Tuning a minibinder against a very short patch repair endonuclease

The target, a very short patch repair endonuclease from Bifidobacterium, or possibly one domain of it: MLYALQVAGSQNKTTAEKSSYMEPLLSRLRSRLFRDGFRFRKYDDRYPGPPDIALPKYRIMIFVDPCLWHDRSECKRKAFPPEMLRIWQDAHATQWEETLEDRQRLVDEGWTVLSYWECRFCDNRRREKRLKAFLSDVRRAARLSRQ

The starting binder, 83 residues long: MTMKEKFLKLLKLAFENNIPAGDVMKAMYFFVERSDEPEFQKKLEKLVEQVAAVAFDKGGMTEKEKQEKIKKLVRAFLKDVNQ

Modelled complex:
């Protein structure tokens, strides 16, 4: 019930939307980062978003977004009916544009922003390959930040 | 359409098309923040709380049993708000 109380208290923030159903995936990504030697902050609310995973040492911000937020044609996990997609896109288009602008501001401030759709990690057959690619992206970004 | 009307239509379409409950839950959180009808917002917050309690229950329910309980909660909610 702690999550339900947190959602009720966070009704004006998108972080609550992600943390309830994204937590198993986020926990897996964090575990893989930790095993790879990275240390990070979760839900650092000093920054727009806030980021799902922040690596301040390397100036990296990581966002993992629910599949419901993007174009159905990009989501390989499921097909949404066209009418459902149109209504949804109409309901959240302004908010999503603001989210992308916030992330661009982080980039303009010198952060490396890594963004992933949830569905990138949902196929059991491809998940390990996609996790390794994720770790490679982070390692590359961290290496570049030290130059 | 109003945000309430958009949400109710999305919920009905999701139910009719067997969209996974987890994806519907994500949409519910979005609309809780943006409802401009306090009475509807309270009913939706209650639904979110009820669905979360089922979804994260550690008492041994299978995923299929959880989905059936969530469907019942959604069905009751739709009946209540259509009055």
């Amino acid at each position: 019930m702690l999550y339900a109380l947190q959602v009720a208290g966070s009704q004006n923030k998108t972080t609550a939307e992600k943390s309830s159903y994204m937590e198993p995936l986020l926990s897996r990504l964090r575990s893989r980062l930790f095993r790879d030697g990275f240390r990070f902050r979760k839900y650092d609310d000093r920054y727009p978003g806030p980021p799902d995973i922040a690596l301040p040492k390397y100036r990296i911000m990581i966002f993992v977004d629910p599949c419901l937020w993007h174009d159905r044609s990009e989501c390989k996990r499921k097909a949404f009916p066209p009418e459902m997609l149109r209504i949804w896109q109409d309901a959240h288009a302004t908010q999503w544009e603001e989210t992308l602008e916030d992330r661009q501001r982080l980039v303009d401030e010198g952060w490396t922003v890594l963004s992933y759709w949830e569905c990138r990690f949902c196929d059991n057959r491809r998940r390990e390959k996609r996790l390794k690619a994720f770790l490679s992206d982070v390692r590359r970004a961290a290496r570049l930040s030290r130059q | 359409m109003t945000m309430k009307e958009k949400f109710l239509k999305l919920l009905k379409l999701a139910f009719e098309n067997n969209i996974p409950a987890g994806d519907v839950m994500k949409a519910m959180y979005f609309f809780v923040e943006r409802s401009d009808e306090p009475e509807f917002q309270k009913k939706l917050e209650k639904l979110v709380e009820q669905v979360a309690a089922v979804a994260f229950d550690k008492g041994g329910m299978t995923e299929k049993e959880k989905q059936e309980k969530i469907k019942k909660l959604v069905r009751a909610f739709l009946k209540d708000v259509n009055q």

The site is largely helical. The binder's first two helices cover a nonpolar patch that includes target Trp69, Phe80, Met84, Ile87 and Trp88, and they reach a more polar stretch around target Glu17, Ser20 and Tyr21. All structures here are computed, and every binding outcome is a judgment of a predicted interface, not a measurement. Each round alters the template, the best design so far, and its replacements are kept only if they outrank it.

What does p.Met25Arg do in round 1? Binder Met25, in the second helix, lies against target Tyr21.

Result: The variant is predicted to bind more weakly. It cannot be placed reliably on the target, so there are no new contacts to interpret. In this setting, a charged group may be a poor substitute for methionine beside the aromatic ring.

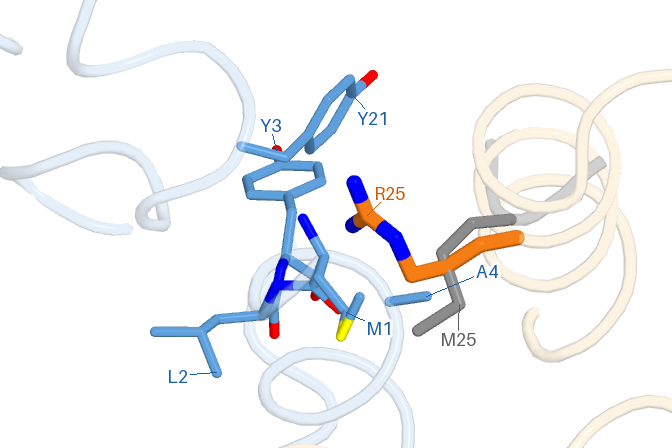
Position 25 in p.Met25Arg near target Met1 to Ala4 and Tyr21, with the old side chain gray, the new one orange and target residues blue. Each close-up shows one of several predicted models, with close polar atoms joined by dashes; the discussion ignores those that don't recur across predictions.

How does p.Lys6Asp + p.Leu10Met + p.Glu49Lys fare in round 2? In the binder's first helix, Lys6 forms a salt bridge with target Asp90 and touches Ile87 and Ala91, while Leu10 rests on target Met84, Ile87 and Trp88. Binder Glu49 has no steady partner.

Result: Predicted binding is greatly reduced, and the binding arrangement is uncertain. Aspartate would face target Asp90 with a like charge, and methionine could loosen the nonpolar fit, but the blame cannot be divided.

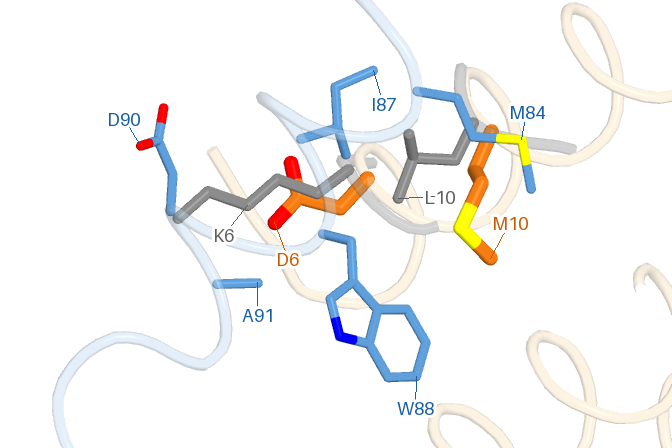
The replacements p.Lys6Asp + p.Leu10Met near target Met84, Ile87, Trp88 and Asp90.

What follows from p.Tyr29Leu + p.Glu33Leu + p.Ala52Glu in round 3? Binder Tyr29 touches target Glu17 and Tyr21 and hydrogen bonds to Ser20. Binder Glu33 bonds to the backbone of target Lys13 and Thr14 but sits close to the like charge of Glu17. Binder Ala52 makes no lasting contact.

Result: This design ranks far higher and becomes the template. The binder shifts, with Leu29 meeting target Met1, Ala4, Leu5, Glu17 and Tyr21, and Leu33 lying against target Lys13 and Glu17. Binder Glu52 hydrogen bonds to the backbone of target Met1 and Leu2. Relief of charge repulsion and a new hold on the target's N-terminus may both contribute, though neither is tested alone.

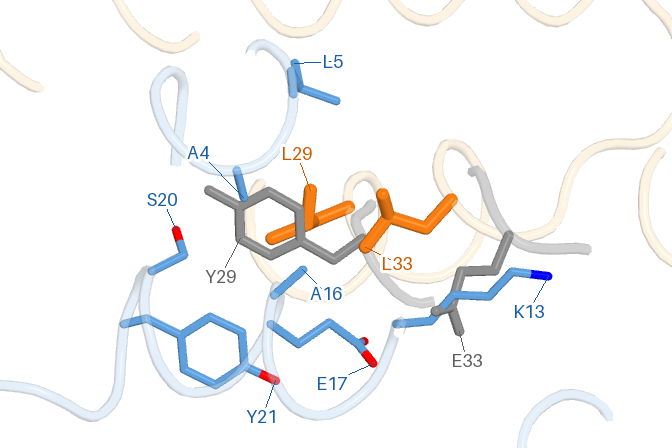
The replacements p.Tyr29Leu + p.Glu33Leu near target Leu5, Lys13, Glu17, Ser20 and Tyr21.

What happens with p.Ala27Ile in round 4? Binder Ala27, in the second helix, touches only target Trp88.

Result: The replacement is predicted to be beneficial and is carried forward. Ile27 keeps Trp88 and also reaches target Leu68 and Phe80, while binder Asp23 gains a salt bridge with target Arg72. The branched side chain probably fills a hydrophobic hollow that alanine leaves partly empty.

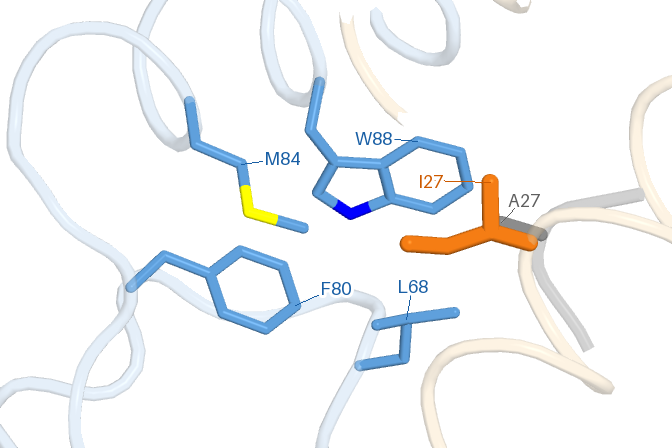
The replacement p.Ala27Ile among target Leu68, Phe80, Met84 and Trp88.

What does p.Met25Arg do to the current template in round 5? Binder Met25 now touches target Met1 instead of Tyr21.

Result: The variant is predicted to bind more tightly and takes over as the template. Arg25 hydrogen bonds to the backbone of target Ser20, and binder Leu33 adds contacts with target Leu5 and Ala16. The same replacement ranks lower in round 1, so the shifted binder and its altered side chains probably give arginine a setting it previously lacked.

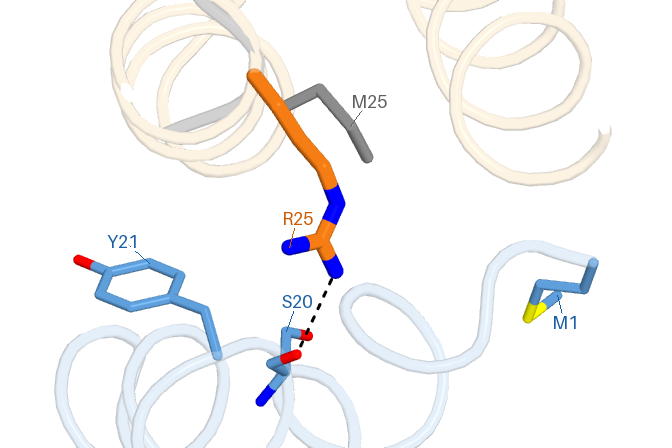
The replacement p.Met25Arg near target Met1, Ser20 and Tyr21.

How does p.Val51Ile fare in round 6? Binder Val51, in the third helix, has no regular contact with the target.

Result: Predicted binding is reduced. Ile51 also stays clear of the target, but binder Arg25 loses its bond to the backbone of target Ser20. The extra bulk may act indirectly, by nudging the binder's helices.

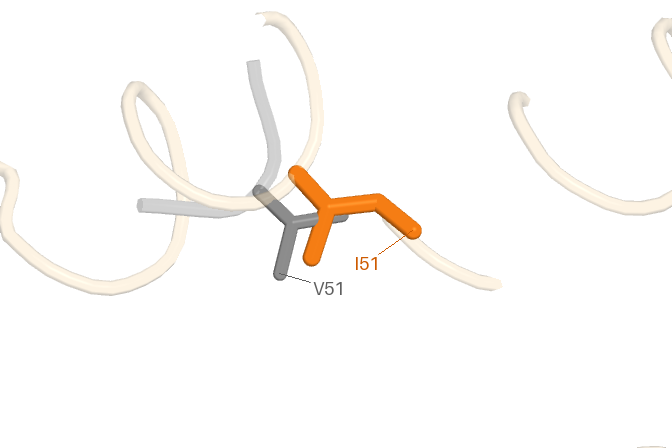
The replacement p.Val51Ile, with no target residue close enough to be drawn.

What comes of p.Lys26Phe + p.Val32Thr + p.Glu52Thr in round 7? Binder Lys26 lies against target Tyr21 and forms a salt bridge with Glu118, though the positive Arg77 is close by. Binder Val32 grazes target Leu2 and Leu5, and binder Glu52 now only brushes Leu2.

Result: The combination ranks lower. Phe26 spreads over target Glu17, Tyr21, Pro66, Leu68, Trp69 and Trp88, while neither threonine holds a contact. The salt bridge is gone, binder Ile27 loses target Leu68, and binder Leu29 loses target Tyr21. The ring may crowd out its neighbors, although the threonines could share the responsibility.

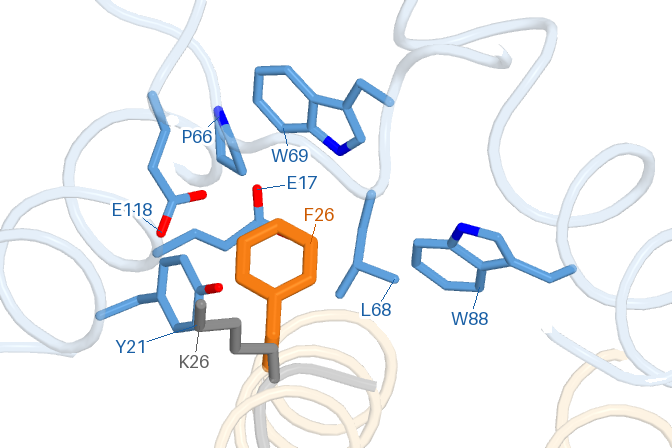
The replacement p.Lys26Phe near target Tyr21, Leu68, Trp69, Trp88 and Glu118.

What is the effect of p.Leu29Ser in round 8? In the template, binder Leu29 rests against target Tyr21.

Result: The variant is predicted to bind worse. Ser29 still touches Tyr21 and hydrogen bonds to target Ser20, but binder Ile27 loses target Trp88. A small polar side chain probably covers less of the tyrosine ring, and the new bond does not appear to compensate.

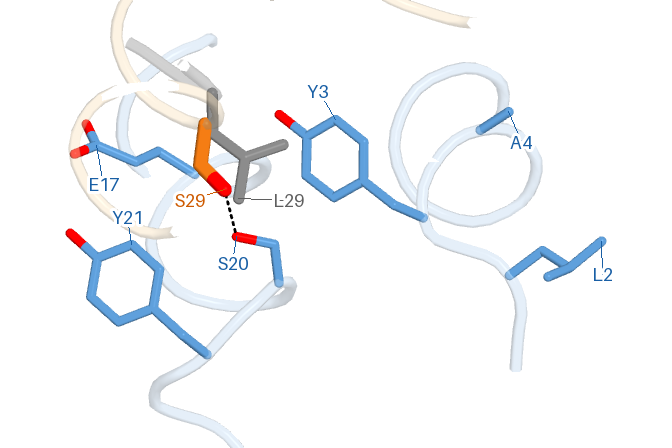
The replacement p.Leu29Ser near target Glu17, Ser20 and Tyr21.

What does p.Val48Ile bring in round 9? Binder Val48, in the third helix, touches target Leu2.

Result: Predicted binding is essentially unchanged, so the template stays. Ile48 touches the same leucine, which suggests that either branched side chain serves here.

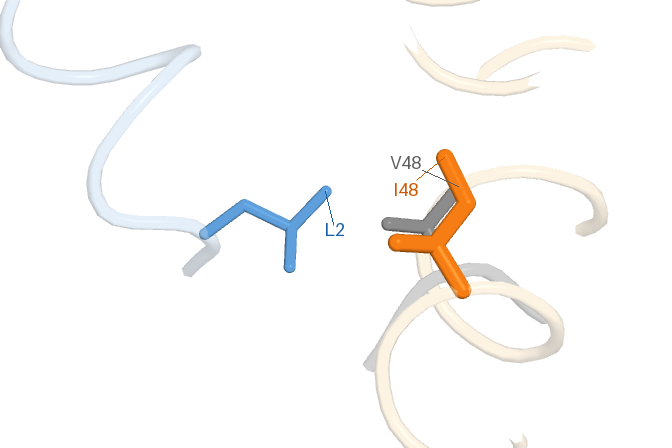
The replacement p.Val48Ile beside target Leu2.

How does p.Phe7Leu + p.Asp23Glu + p.Ile70Val compare in round 10? Binder Asp23 forms a salt bridge with target Arg72, while binder Phe7 and Ile70 have no steady contact with the target.

Result: The set is predicted to be neutral and is not kept. Glu23 gives up the bridge and only skims target Arg77, and the other new residues remain off the interface. The bridge may be dispensable, unless another change offsets its loss.

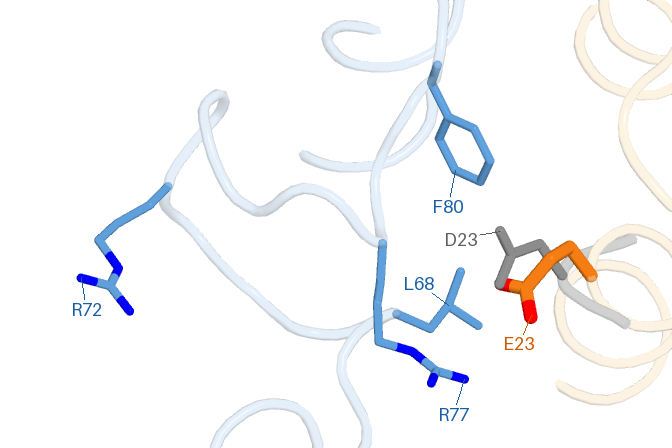
The replacement p.Asp23Glu near target Leu68, Arg72, Arg77 and Phe80.

What happens with p.Phe56Ala in round 11? Binder Phe56 touches target Ser20 in the starting design but has no stable partner in the template.

Result: The variant ranks about level with the template, which is retained. Ala56 makes no contact either, so the ring seems to add little to the present interface.

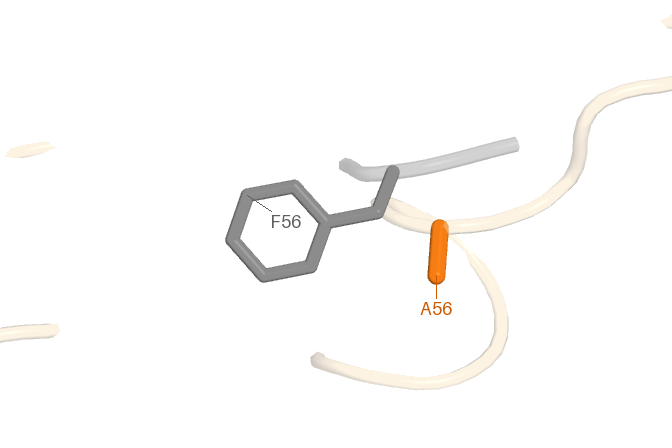
The replacement p.Phe56Ala, with no target residue near enough to show.

What follows from p.Leu44Ile + p.Glu52Met + p.Val81Ala in round 12? Of these binder residues, only Glu52 reaches the target, glancing off Leu2.

Result: The design is predicted to bind more weakly. None of the new side chains holds on to the target, and binder Leu33 loses target Leu5. The contacts do not clearly explain the decline, which could arise within the binder's own fold.

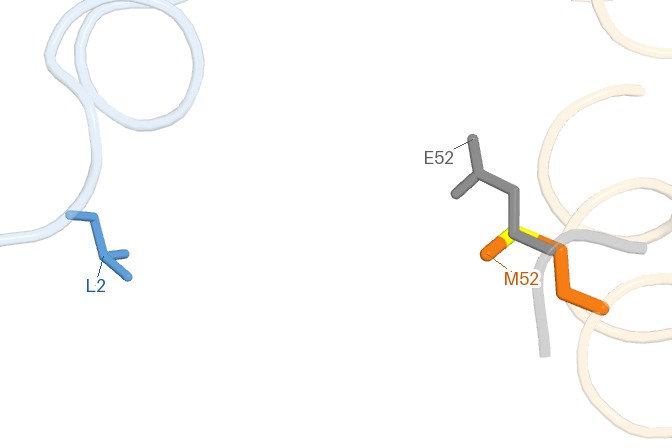
The replacement p.Glu52Met beside target Leu2.

What does p.Ile27Ala do in round 13? Binder Ile27 sits among target Leu68, Phe80 and Trp88.

Result: The reversal is predicted to be strongly deleterious. Ala27 keeps only Trp88, and the binder's first helix also loses contacts with target Lys78, Met84 and Ile87. As in round 4, filling this hollow seems to steady the surrounding interface.

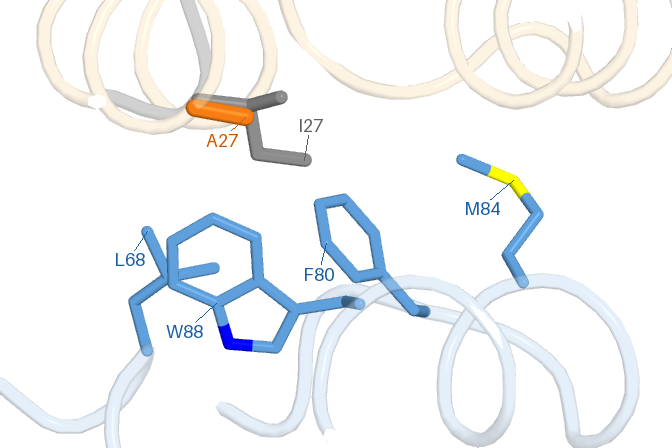
The replacement p.Ile27Ala among target Leu68, Phe80, Met84 and Trp88.

How does p.Pro20Val + p.Ile27Trp + p.Val48Ala fare in round 14? Binder Pro20, in a loop, touches target Lys78. Binder Ile27 meets target Leu68, Phe80 and Trp88, and binder Val48 meets target Leu2.

Result: Predicted binding is reduced. Trp27 keeps isoleucine's partners and adds target Met84, Val20 loses Lys78, and Ala48 touches target Met1 instead of Leu2. Hydrogen bonds from binder Asn17 and Arg25 also disappear. Tryptophan may overfill the hollow, but the other replacements could equally account for the loss.

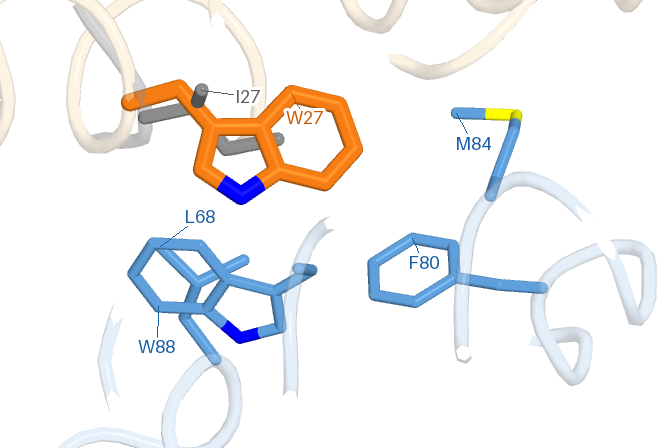
The replacement p.Ile27Trp among target Leu68, Phe80, Met84 and Trp88.

What comes of p.Leu13Lys in round 15? Binder Leu13, in the first helix, lies against target Glu83 and Met84.

Result: The variant ranks far lower, and no dependable arrangement on the target emerges. Although lysine could in principle pair with Glu83, nonpolar cover for Met84 probably matters more.

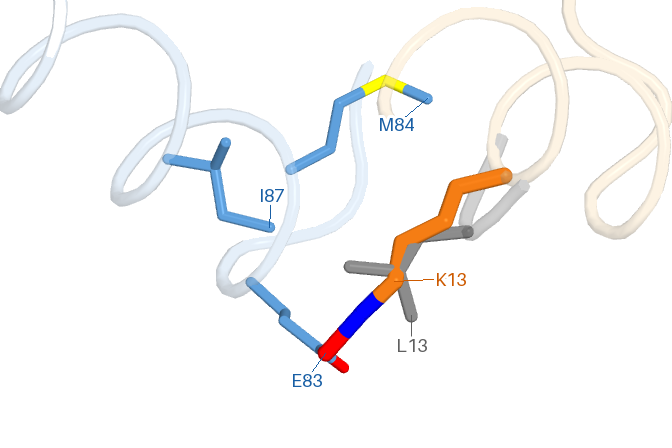
The replacement p.Leu13Lys near target Glu83, Met84 and Ile87.

What is the effect of p.Ile19Thr + p.Arg25Glu + p.Leu33Ile in round 16? Binder Ile19, in a loop, touches target Lys78, Phe80 and Met84. Binder Arg25 bonds to the backbone of target Ser20, and binder Leu33 contacts target Ala4, Leu5, Lys13, Ala16 and Glu17.

Result: The design is predicted to bind much worse. Thr19 keeps only Met84. Glu25, unable to donate arginine's hydrogen bond, touches target Met1 instead. Ile33 gains target Ala8 but loses Ala4, Leu5 and Ala16. Each loss is a plausible cause, and their shares are unknown.

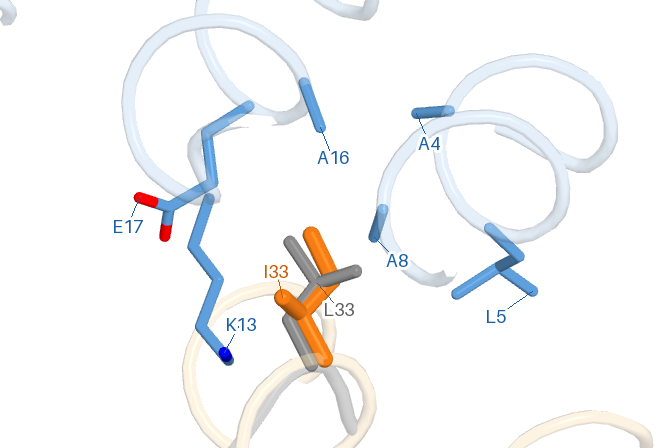
The replacement p.Leu33Ile near target Ala4, Leu5, Ala8, Lys13, Ala16 and Glu17.

What does p.Glu45Asp do in round 17? Binder Glu45, in the third helix, hydrogen bonds to the backbone of target Leu2 and lies against Leu2 and Leu5.

Result: The replacement is predicted to be deleterious. Asp45 loses the bond and makes only faint contact with target Leu2, Tyr3 and Ala4. The charge is the same, so the shorter reach is the likely cause.

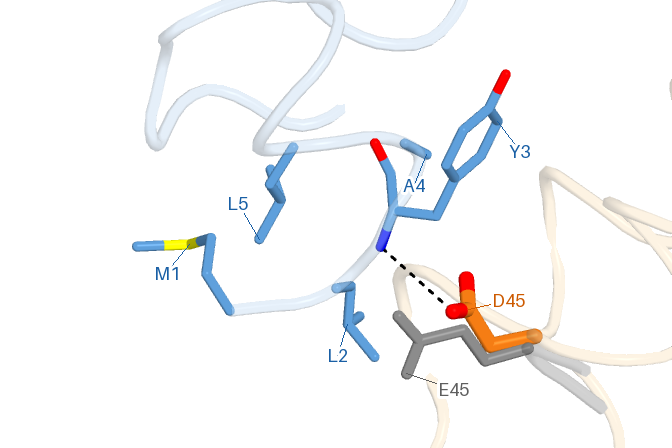
The replacement p.Glu45Asp beside target Met1 to Leu5.

The best design overall is the template from round 5, carrying p.Met25Arg + p.Ala27Ile + p.Tyr29Leu + p.Glu33Leu + p.Ala52Glu. It ranks far higher than the start, and its interface is predicted with confidence.

Its sequence: MTMKEKFLKLLKLAFENNIPAGDVRKIMLFFVLRSDEPEFQKKLEKLVEQVEAVAFDKGGMTEKEKQEKIKKLVRAFLKDVNQ

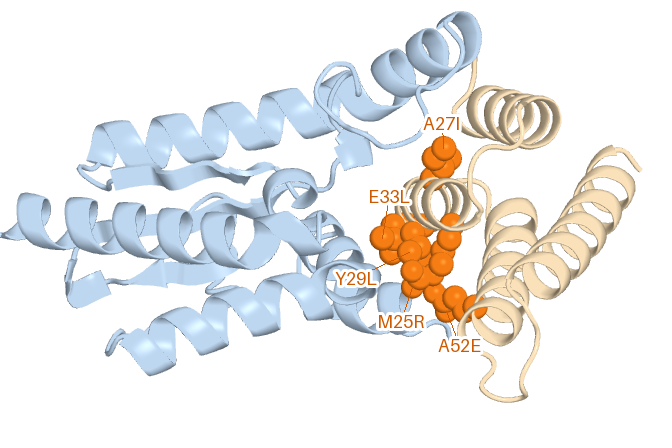
The whole final complex, with the target pale blue, the binder pale orange and the side chains that differ from the start as orange spheres.

What does this target want from a binder? Above all, the predictions favor nonpolar cover for its hydrophobic patch, with isoleucine at binder position 27 against target Leu68, Phe80 and Trp88, and leucine at 13 against Met84. Binder Leu10, Ile19, Phe30 and Phe31 complete that cover, though none is tested alone. Toward target Tyr21 and Glu17, the favored design has leucines at 29 and 33, and valine or isoleucine at 48 suits target Leu2.

Among polar binder residues, the predictions favor a full-length glutamate at 45 for the backbone of target Leu2, and arginine at 25 for that of Ser20, the latter only in the remodelled interface. Binder Lys6, Lys26 and Arg34 pair with target Asp90, Glu118 and Glu17 in the best design. The predictions argue against lysine at 13, alanine at 27, serine at 29, aspartate at 45 and isoleucine at 51. Large aromatics at 26 or 27 also warrant caution, since they touch more of the target yet appear only in combinations that rank lower.